# A minibinder against a Vibrio thiol:disulfide interchange protein

We start with a helical minibinder of 66 residues, modelled with its first and third helices resting against a thiol:disulfide interchange protein from Vibrio. Every structure and binding effect here is computed, so take each as a reasonable guess rather than a measurement.

Target: MSVLRRMTLLALPFFAAASFANVSSETQINKAELAERFAKLGLQVTDVVPADIKGLVEVQTNGGVLFASPDGEYFIAGSLYQLDDKGGYQDVIAQRQAPINAAKIDAMKDSVIEFKADNEKYVVTVFTDITCGYCVKLHRELQDYNDLGITVRYMAFPRQGPVGDVADQMASIWCADDPQAAMHDGKVNRKFPAKGDHFAQCQDTIQKHYMLGRELGISGTPAIFLPNGEMVGGYVPAEKLLQRLEQK

Starting design: SFTPAQQLGIYISDILDNGGKPPFPEDDDDSEDGRLRRRLRREAEEMARKYPPELARIIAQYLLQQ

Folding the sequences together gives this model.
Amino acid sequence: MSVLRRMTLLALPFFAAASFANVSSETQINKAELAERFAKLGLQVTDVVPADIKGLVEVQTNGGVLFASPDGEYFIAGSLYQLDDKGGYQDVIAQRQAPINAAKIDAMKDSVIEFKADNEKYVVTVFTDITCGYCVKLHRELQDYNDLGITVRYMAFPRQGPVGDVADQMASIWCADDPQAAMHDGKVNRKFPAKGDHFAQCQDTIQKHYMLGRELGISGTPAIFLPNGEMVGGYVPAEKLLQRLEQK
Amino acid sequence: SFTPAQQLGIYISDILDNGGKPPFPEDDDDSEDGRLRRRLRREAEEMARKYPPELARIIAQYLLQQ
């Protein structure tokens, strides 16, 4: 009885310690050393975890994700894609970010300009620049989206920056008594409302939308965000957008 | 308005999206704010040249949160 008890107690701590040590030594992570190395590049490391690629670590920073060797000698700045069996692929970090992006977009839903479908099935958010050719094309086709049950919410992304003539034109649209009519008139006819009494407040709205667009990683317009927070970059015709929304 | 760090992050992002060149005219405002924006623009151009584009984007995203 005492021999069995000693064997059981000794085996459990030794087995558990050996198992954890072996796993830890293969994926050993020195968070303090990695943080120190990346701090020399001006990056603040918030966590270091094993990467999806065995043998690498994922270095999480306030500005995004890097991949590195566990000793910090090498790093990769870029996207990590996971292949499927059919020749497709998914951006792993972007996929994880999508629900967070959806929440950020939803937090600003009270300041969008919405073109609501009569028989709404889906709501997409389109970051738009009033001067962008493909943004104007999307807007001219807006009824096609609505006819398929796709509601379009516009958010502002003046490509030349959050301050300037285009940003001010967009602010005047956002402050109009009828923002939908002003949006149409601005995109189609290049006519903009007068600056109203609350113009500075709408300039602030444009700046907040622009900042969100930068946080979401937008690099051009139009940028379409699906309800799940996934970004569809560039112009997509209504029928193809519906196919994407239905995931068939 | 934006902090200087946020303005720097915005400028870096704009430059990276425009093939390494600023997509906006140089600010000719002679005020203290205008001089600051010109300094931040020059710094952003240097950072976009100094770092690989993907690293520069991570830095820009960090600056946007300051």

At one end of the site, the binder's Phe2 and Ile10 lie against the target's Pro162 and Met211, while its Asp14 and Asp17 form salt bridges with target Arg214. At the other, the binder's Leu55, Ile58 and Ile59 cover a hydrophobic patch made of the target's Leu43, Leu66 and Phe75. We compare each variant with the working design, meaning the best one so far.

## The hydrophobic patch and the binder's N-terminus

The I58N variant is predicted to associate with the target less readily than the working design. The binder's Ile58 sits against target Leu43, Gly63 and Leu66. With asparagine, the binder cannot be placed reliably, so we have no new contacts to read. A small, strongly polar amide may be a poor partner for those leucines.

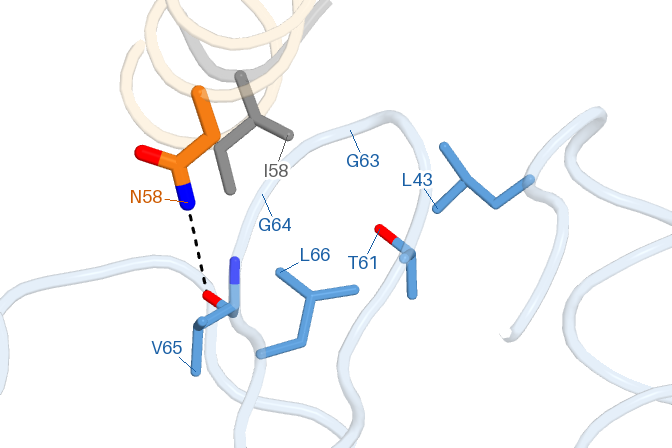
I58N, with the old side chain in gray, the new one in orange, and target residues including Leu43, Gly63 and Leu66 in blue. Here and below, any dashes link polar atoms that lie close in one sampled model; the text follows the consensus of the predictions, so the two can differ.

The S1Q variant and the working design are predicted to bind about equally. The binder's Ser1 only grazes target Gln207, and glutamine finds no lasting partner, so there seems little to gain or lose. We keep serine.

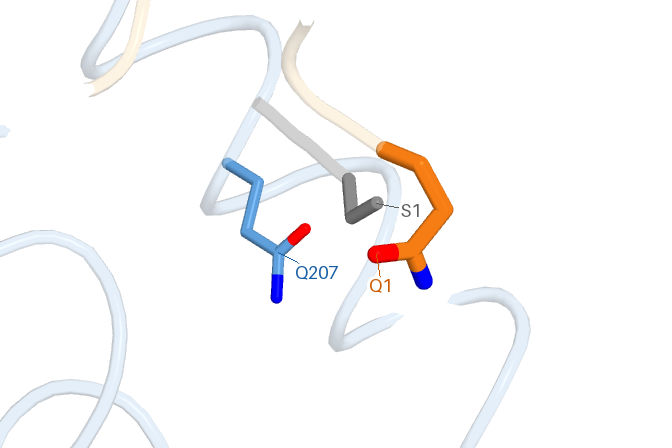
S1Q beside target Gln207.

For this binder, I58T is computed to be roughly neutral. Threonine meets the same target residues as isoleucine: Leu43, Gly63 and Leu66. Unlike asparagine, it retains a methyl group and a branch close to the backbone, which may preserve the fit. Ile58 stays.

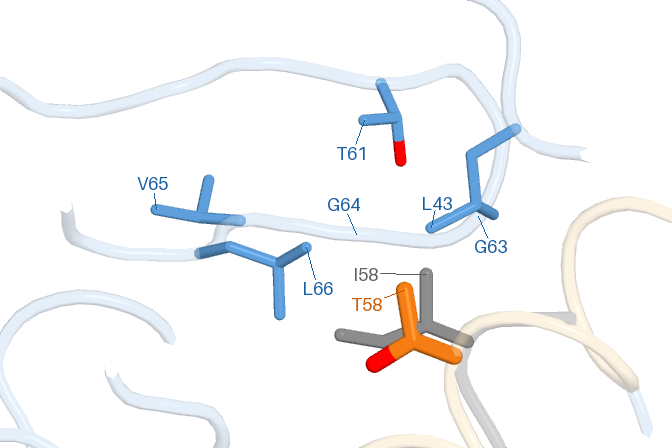
I58T with target Leu43, Gly63 and Leu66.

## Target Arg214 and the surface around target Thr61

S13F brings a large predicted gain in affinity. Both the old serine and the new phenylalanine touch target Arg214, but a ring offers a broad face to arginine's long side chain, and possibly a cation–π interaction.

In this variant's model, binder Asp14 loses its hydrogen bond to target Tyr210 and its salt bridge to Arg214, and binder Gln61 loses its hydrogen bond to that arginine's backbone. The ring apparently outweighs these losses, and Phe13 joins the working design.

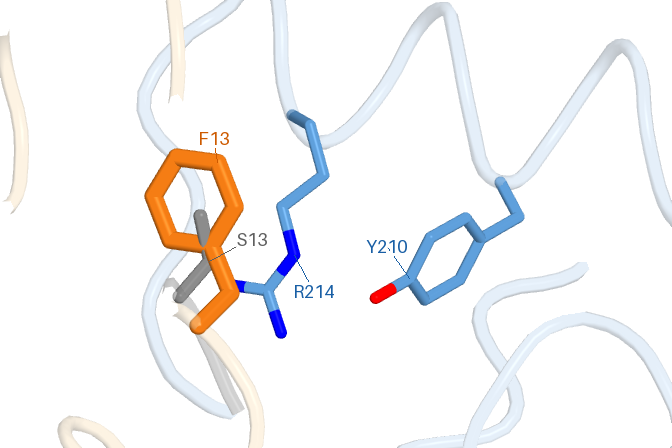
S13F with target Tyr210 and Arg214.

With Y62N, modelled affinity is higher than the working design's. Take care here, because the target has an Asn62 of its own. The binder's tyrosine rests against that residue and target Gln44. Its replacement touches target Leu43 and Asn62, and hydrogen-bonds to target Thr61 and the backbone of Gln44. A short amide seems well matched to these polar groups, even though binder Ile58 loses touch with target Gly63. We carry this edit forward alongside S13F.

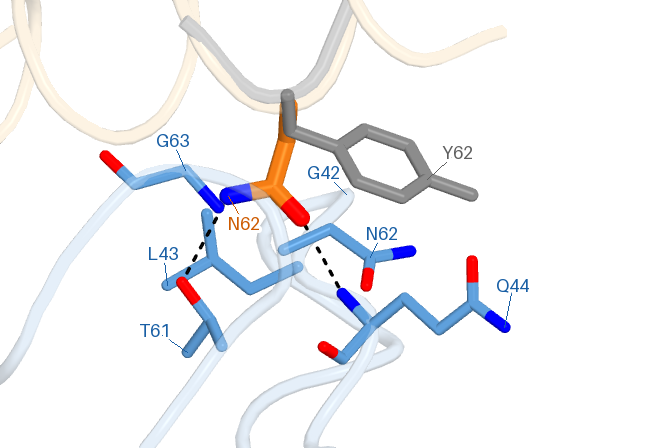
Y62N with target Leu43, Gln44, Thr61 and Asn62.

If the binder now takes on F13S, its engagement with the target is expected to suffer. Serine still reaches target Arg214. Binder Gln61 recovers its hydrogen bond to that residue's backbone, and binder Gln6 gains contact with target Met211. These apparently cannot make up for the ring, so Phe13 remains.

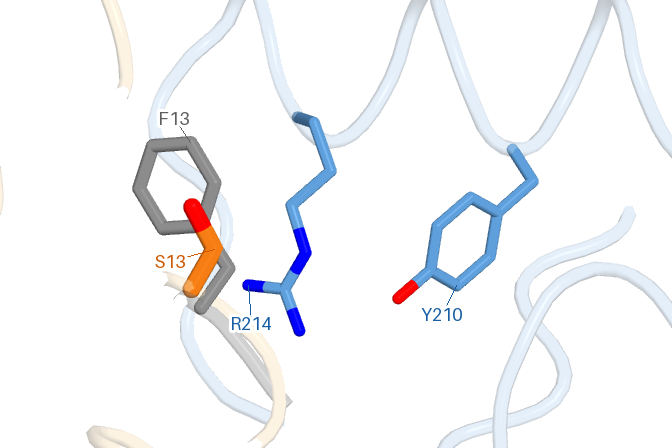
F13S with target Tyr210 and Arg214.

## The binder's second and third helices

The E32A variant is predicted to associate about as readily as the working design. This position lies on the binder's second helix, where neither glutamate nor alanine holds a contact with the target. That probably explains the indifference, and we leave Glu32 in place.

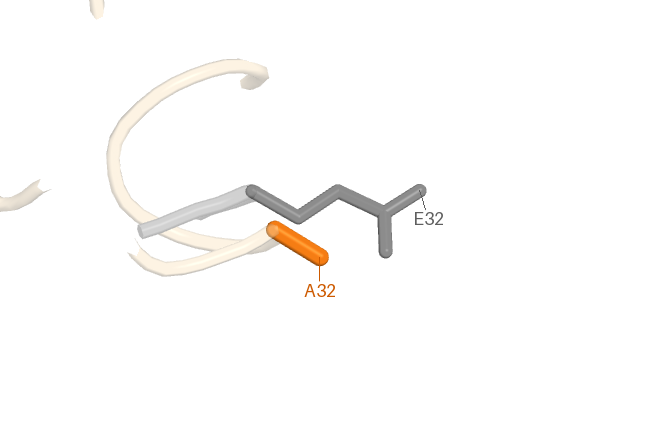
E32A, with no target residue near enough to draw.

Set L64Y against the working design, and the variant is predicted to bind far more weakly. Leu64, near the end of the binder's third helix, lies against target Met211 and Arg214. Tyrosine keeps only the methionine contact. Its bulky ring may fit poorly beside the target's helix, although the contacts alone don't establish that. We keep leucine.

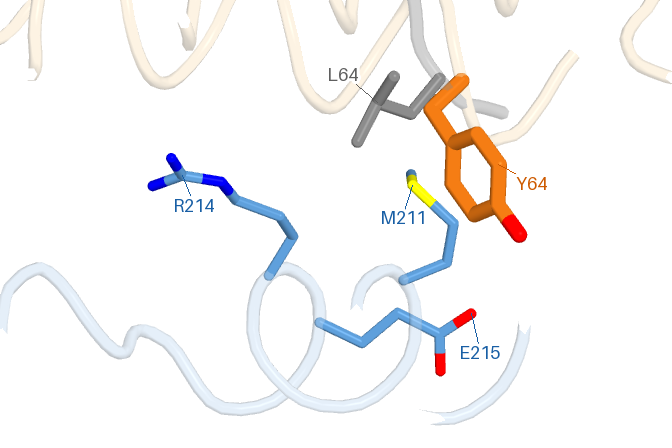
L64Y with target Met211, Arg214 and Glu215.

L55F is essentially neutral for predicted binding. The binder's leucine touches target Phe75, whereas phenylalanine also reaches target Leu41, Leu43, Leu66 and Ala77. Binder Ile58 regains target Gly63 as well. The contacts don't explain why this wider footprint brings no benefit, and Leu55 stays.

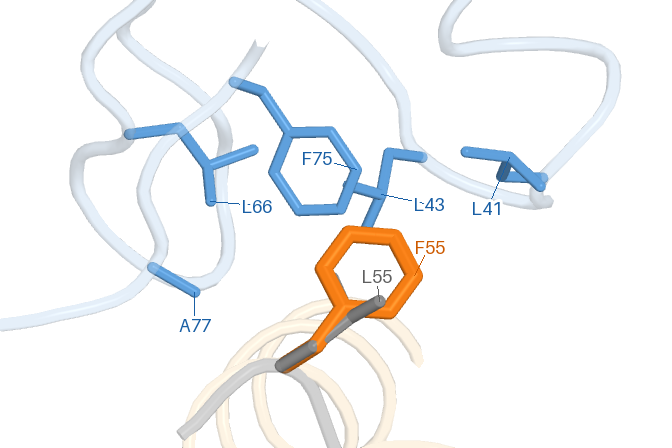
L55F with target Leu41, Leu43, Leu66, Phe75 and Ala77.

L64N registers as little or no change in computed affinity. Asparagine keeps target Met211 and gives up Arg214, while binder Gln61 picks up target Glu215. Notice that tyrosine also gives up the arginine, so that loss alone cannot explain its result. Size is a likelier cause, though the new Gln61 contact may also compensate here. Leu64 is retained.

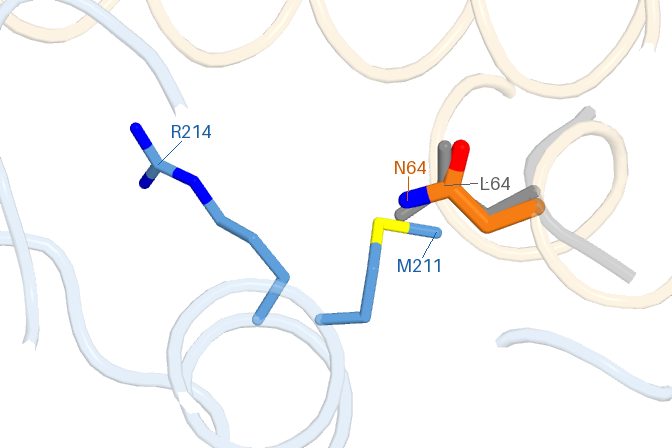
L64N with target Met211 and Arg214.

## The binder's first helix

With F13A, predicted affinity is far lower than the working design's. Alanine still touches target Arg214, and the hydrogen bond from binder Gln61 to that residue's backbone returns, as it does with serine. A small polar side chain and a small nonpolar one both fall short, which suggests that the ring's size or aromatic character matters. We keep Phe13.

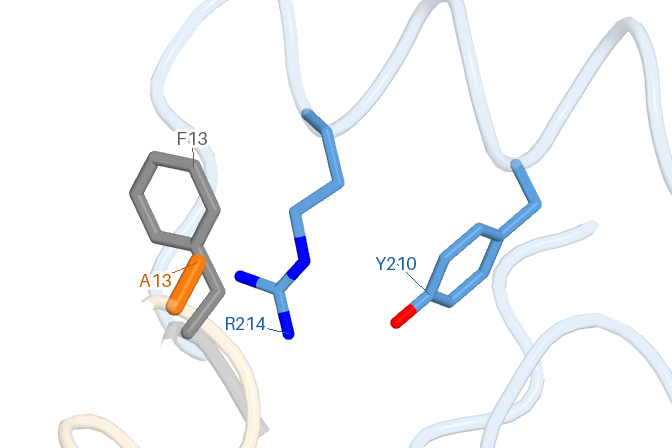
F13A with target Tyr210 and Arg214.

Give the binder I10Y, and its engagement is expected to be preserved. Isoleucine lies against target Pro162, Tyr210 and Met211, and tyrosine lets go of the methionine. Meanwhile, binder Asp14 meets target Gln160, binder Asn18 hydrogen-bonds to the backbone of target Arg159, and binder Arg57 touches target Ser219. The gains and the loss may cancel, and Ile10 stays.

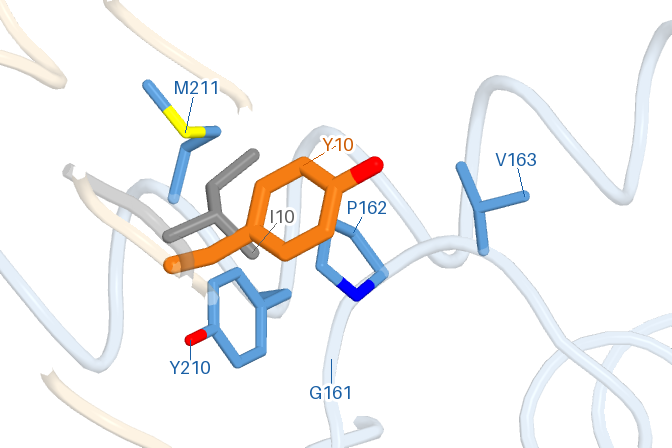
I10Y with target Pro162, Tyr210 and Met211.

## Around the target's Asn62 and Gly63

The I58H variant is modelled to associate about as readily as the working design. Histidine keeps isoleucine's contacts with target Leu43 and Leu66, adds Gly64, and hydrogen-bonds to the backbone of Gly63. The binder's Asn62 trades its hydrogen bond with target Thr61 for one with the backbone of target Gly42. As with threonine, some polarity seems acceptable as long as the side chain still covers the leucines. We stay with Ile58.

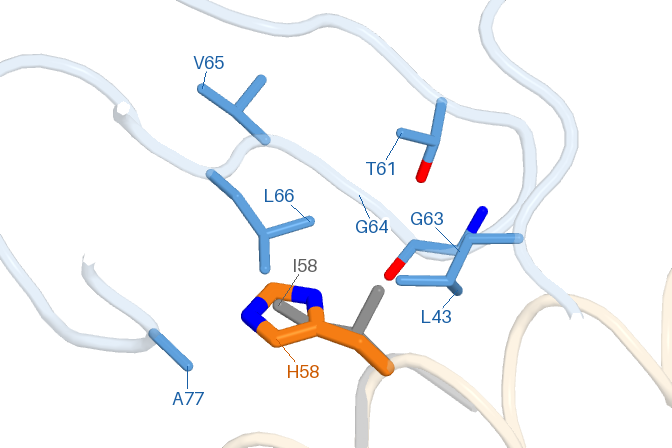
I58H with target Leu43, Gly63, Gly64 and Leu66.

The N62I variant is predicted to bind more weakly than the working design. Isoleucine still touches target Leu43 and Asn62 and adds Gly63, but its side chain cannot make the hydrogen bonds to target Thr61 and Gln44. Binder Ile59 also loses target Leu43. In return, binder Ile58 reaches target Gly63, and binder Gln65 hydrogen-bonds to the backbone of target Asn62. The amide's bonds appear to be worth more, so asparagine remains.

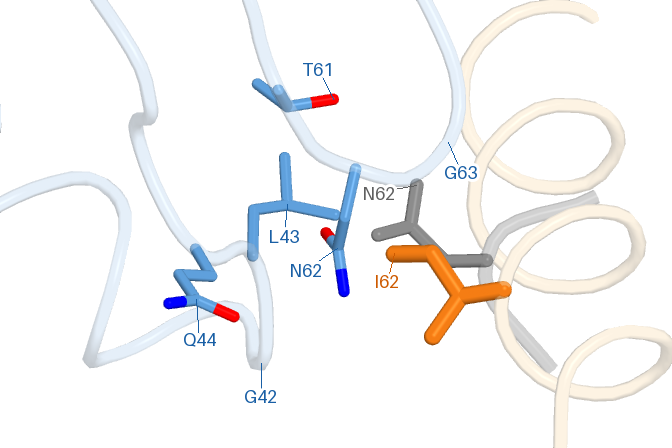
N62I with target Leu43, Gln44, Thr61, Asn62 and Gly63.

For this binder, Q65N is predicted to be about neutral. Glutamine leans on target Asn62, while the shorter asparagine forms backbone-mediated hydrogen bonds with it. So near the binder's end, such bonds may do little more than replace those with water. The edit is not carried forward.

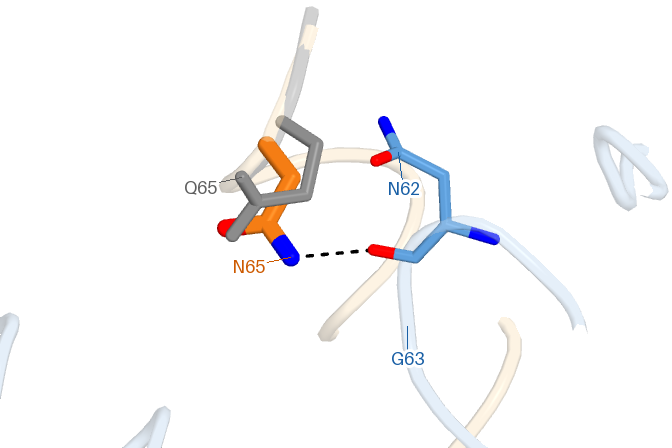
Q65N with target Asn62 and Gly63.

## The interface as a whole

The best design overall carries S13F and Y62N. It is predicted to bind far better than the starting design, and its interface is modelled with confidence.

Final design: SFTPAQQLGIYIFDILDNGGKPPFPEDDDDSEDGRLRRRLRREAEEMARKYPPELARIIAQNLLQQ

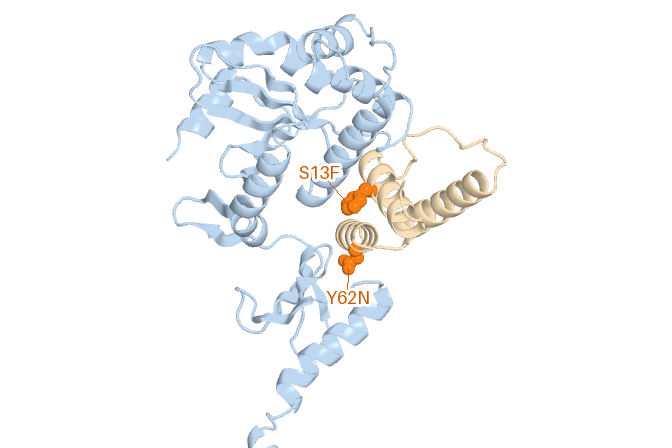
The final complex, with the target in pale blue, the binder in pale orange, and the side chains changed by S13F and Y62N as orange spheres.

So what does this target want? The predictions favor an aromatic ring at binder position 13, against target Arg214, and a short hydrogen-bonding side chain at binder position 62, within reach of target Thr61 and the Gln44 backbone. In the final model, the binder's Asp14 and Asp17 both form salt bridges with Arg214, though no variant tests their contribution.

Around these positions, the modelled interface is largely hydrophobic. Binder Phe2, Ile10 and Leu64 gather around target Met211, and binder Leu55, Ile58 and Ile59 cover the target's Leu43, Leu66 and Phe75. Larger rings at binder positions 10 and 55 bring no clear gain, position 58 accepts threonine or histidine, and position 64 accepts asparagine.

The predictions argue against serine or alanine at binder position 13, asparagine at 58, isoleucine or tyrosine at 62, and tyrosine at 64. Overall, they favor matching each side chain's size and chemistry to its neighbours over simply adding contacts.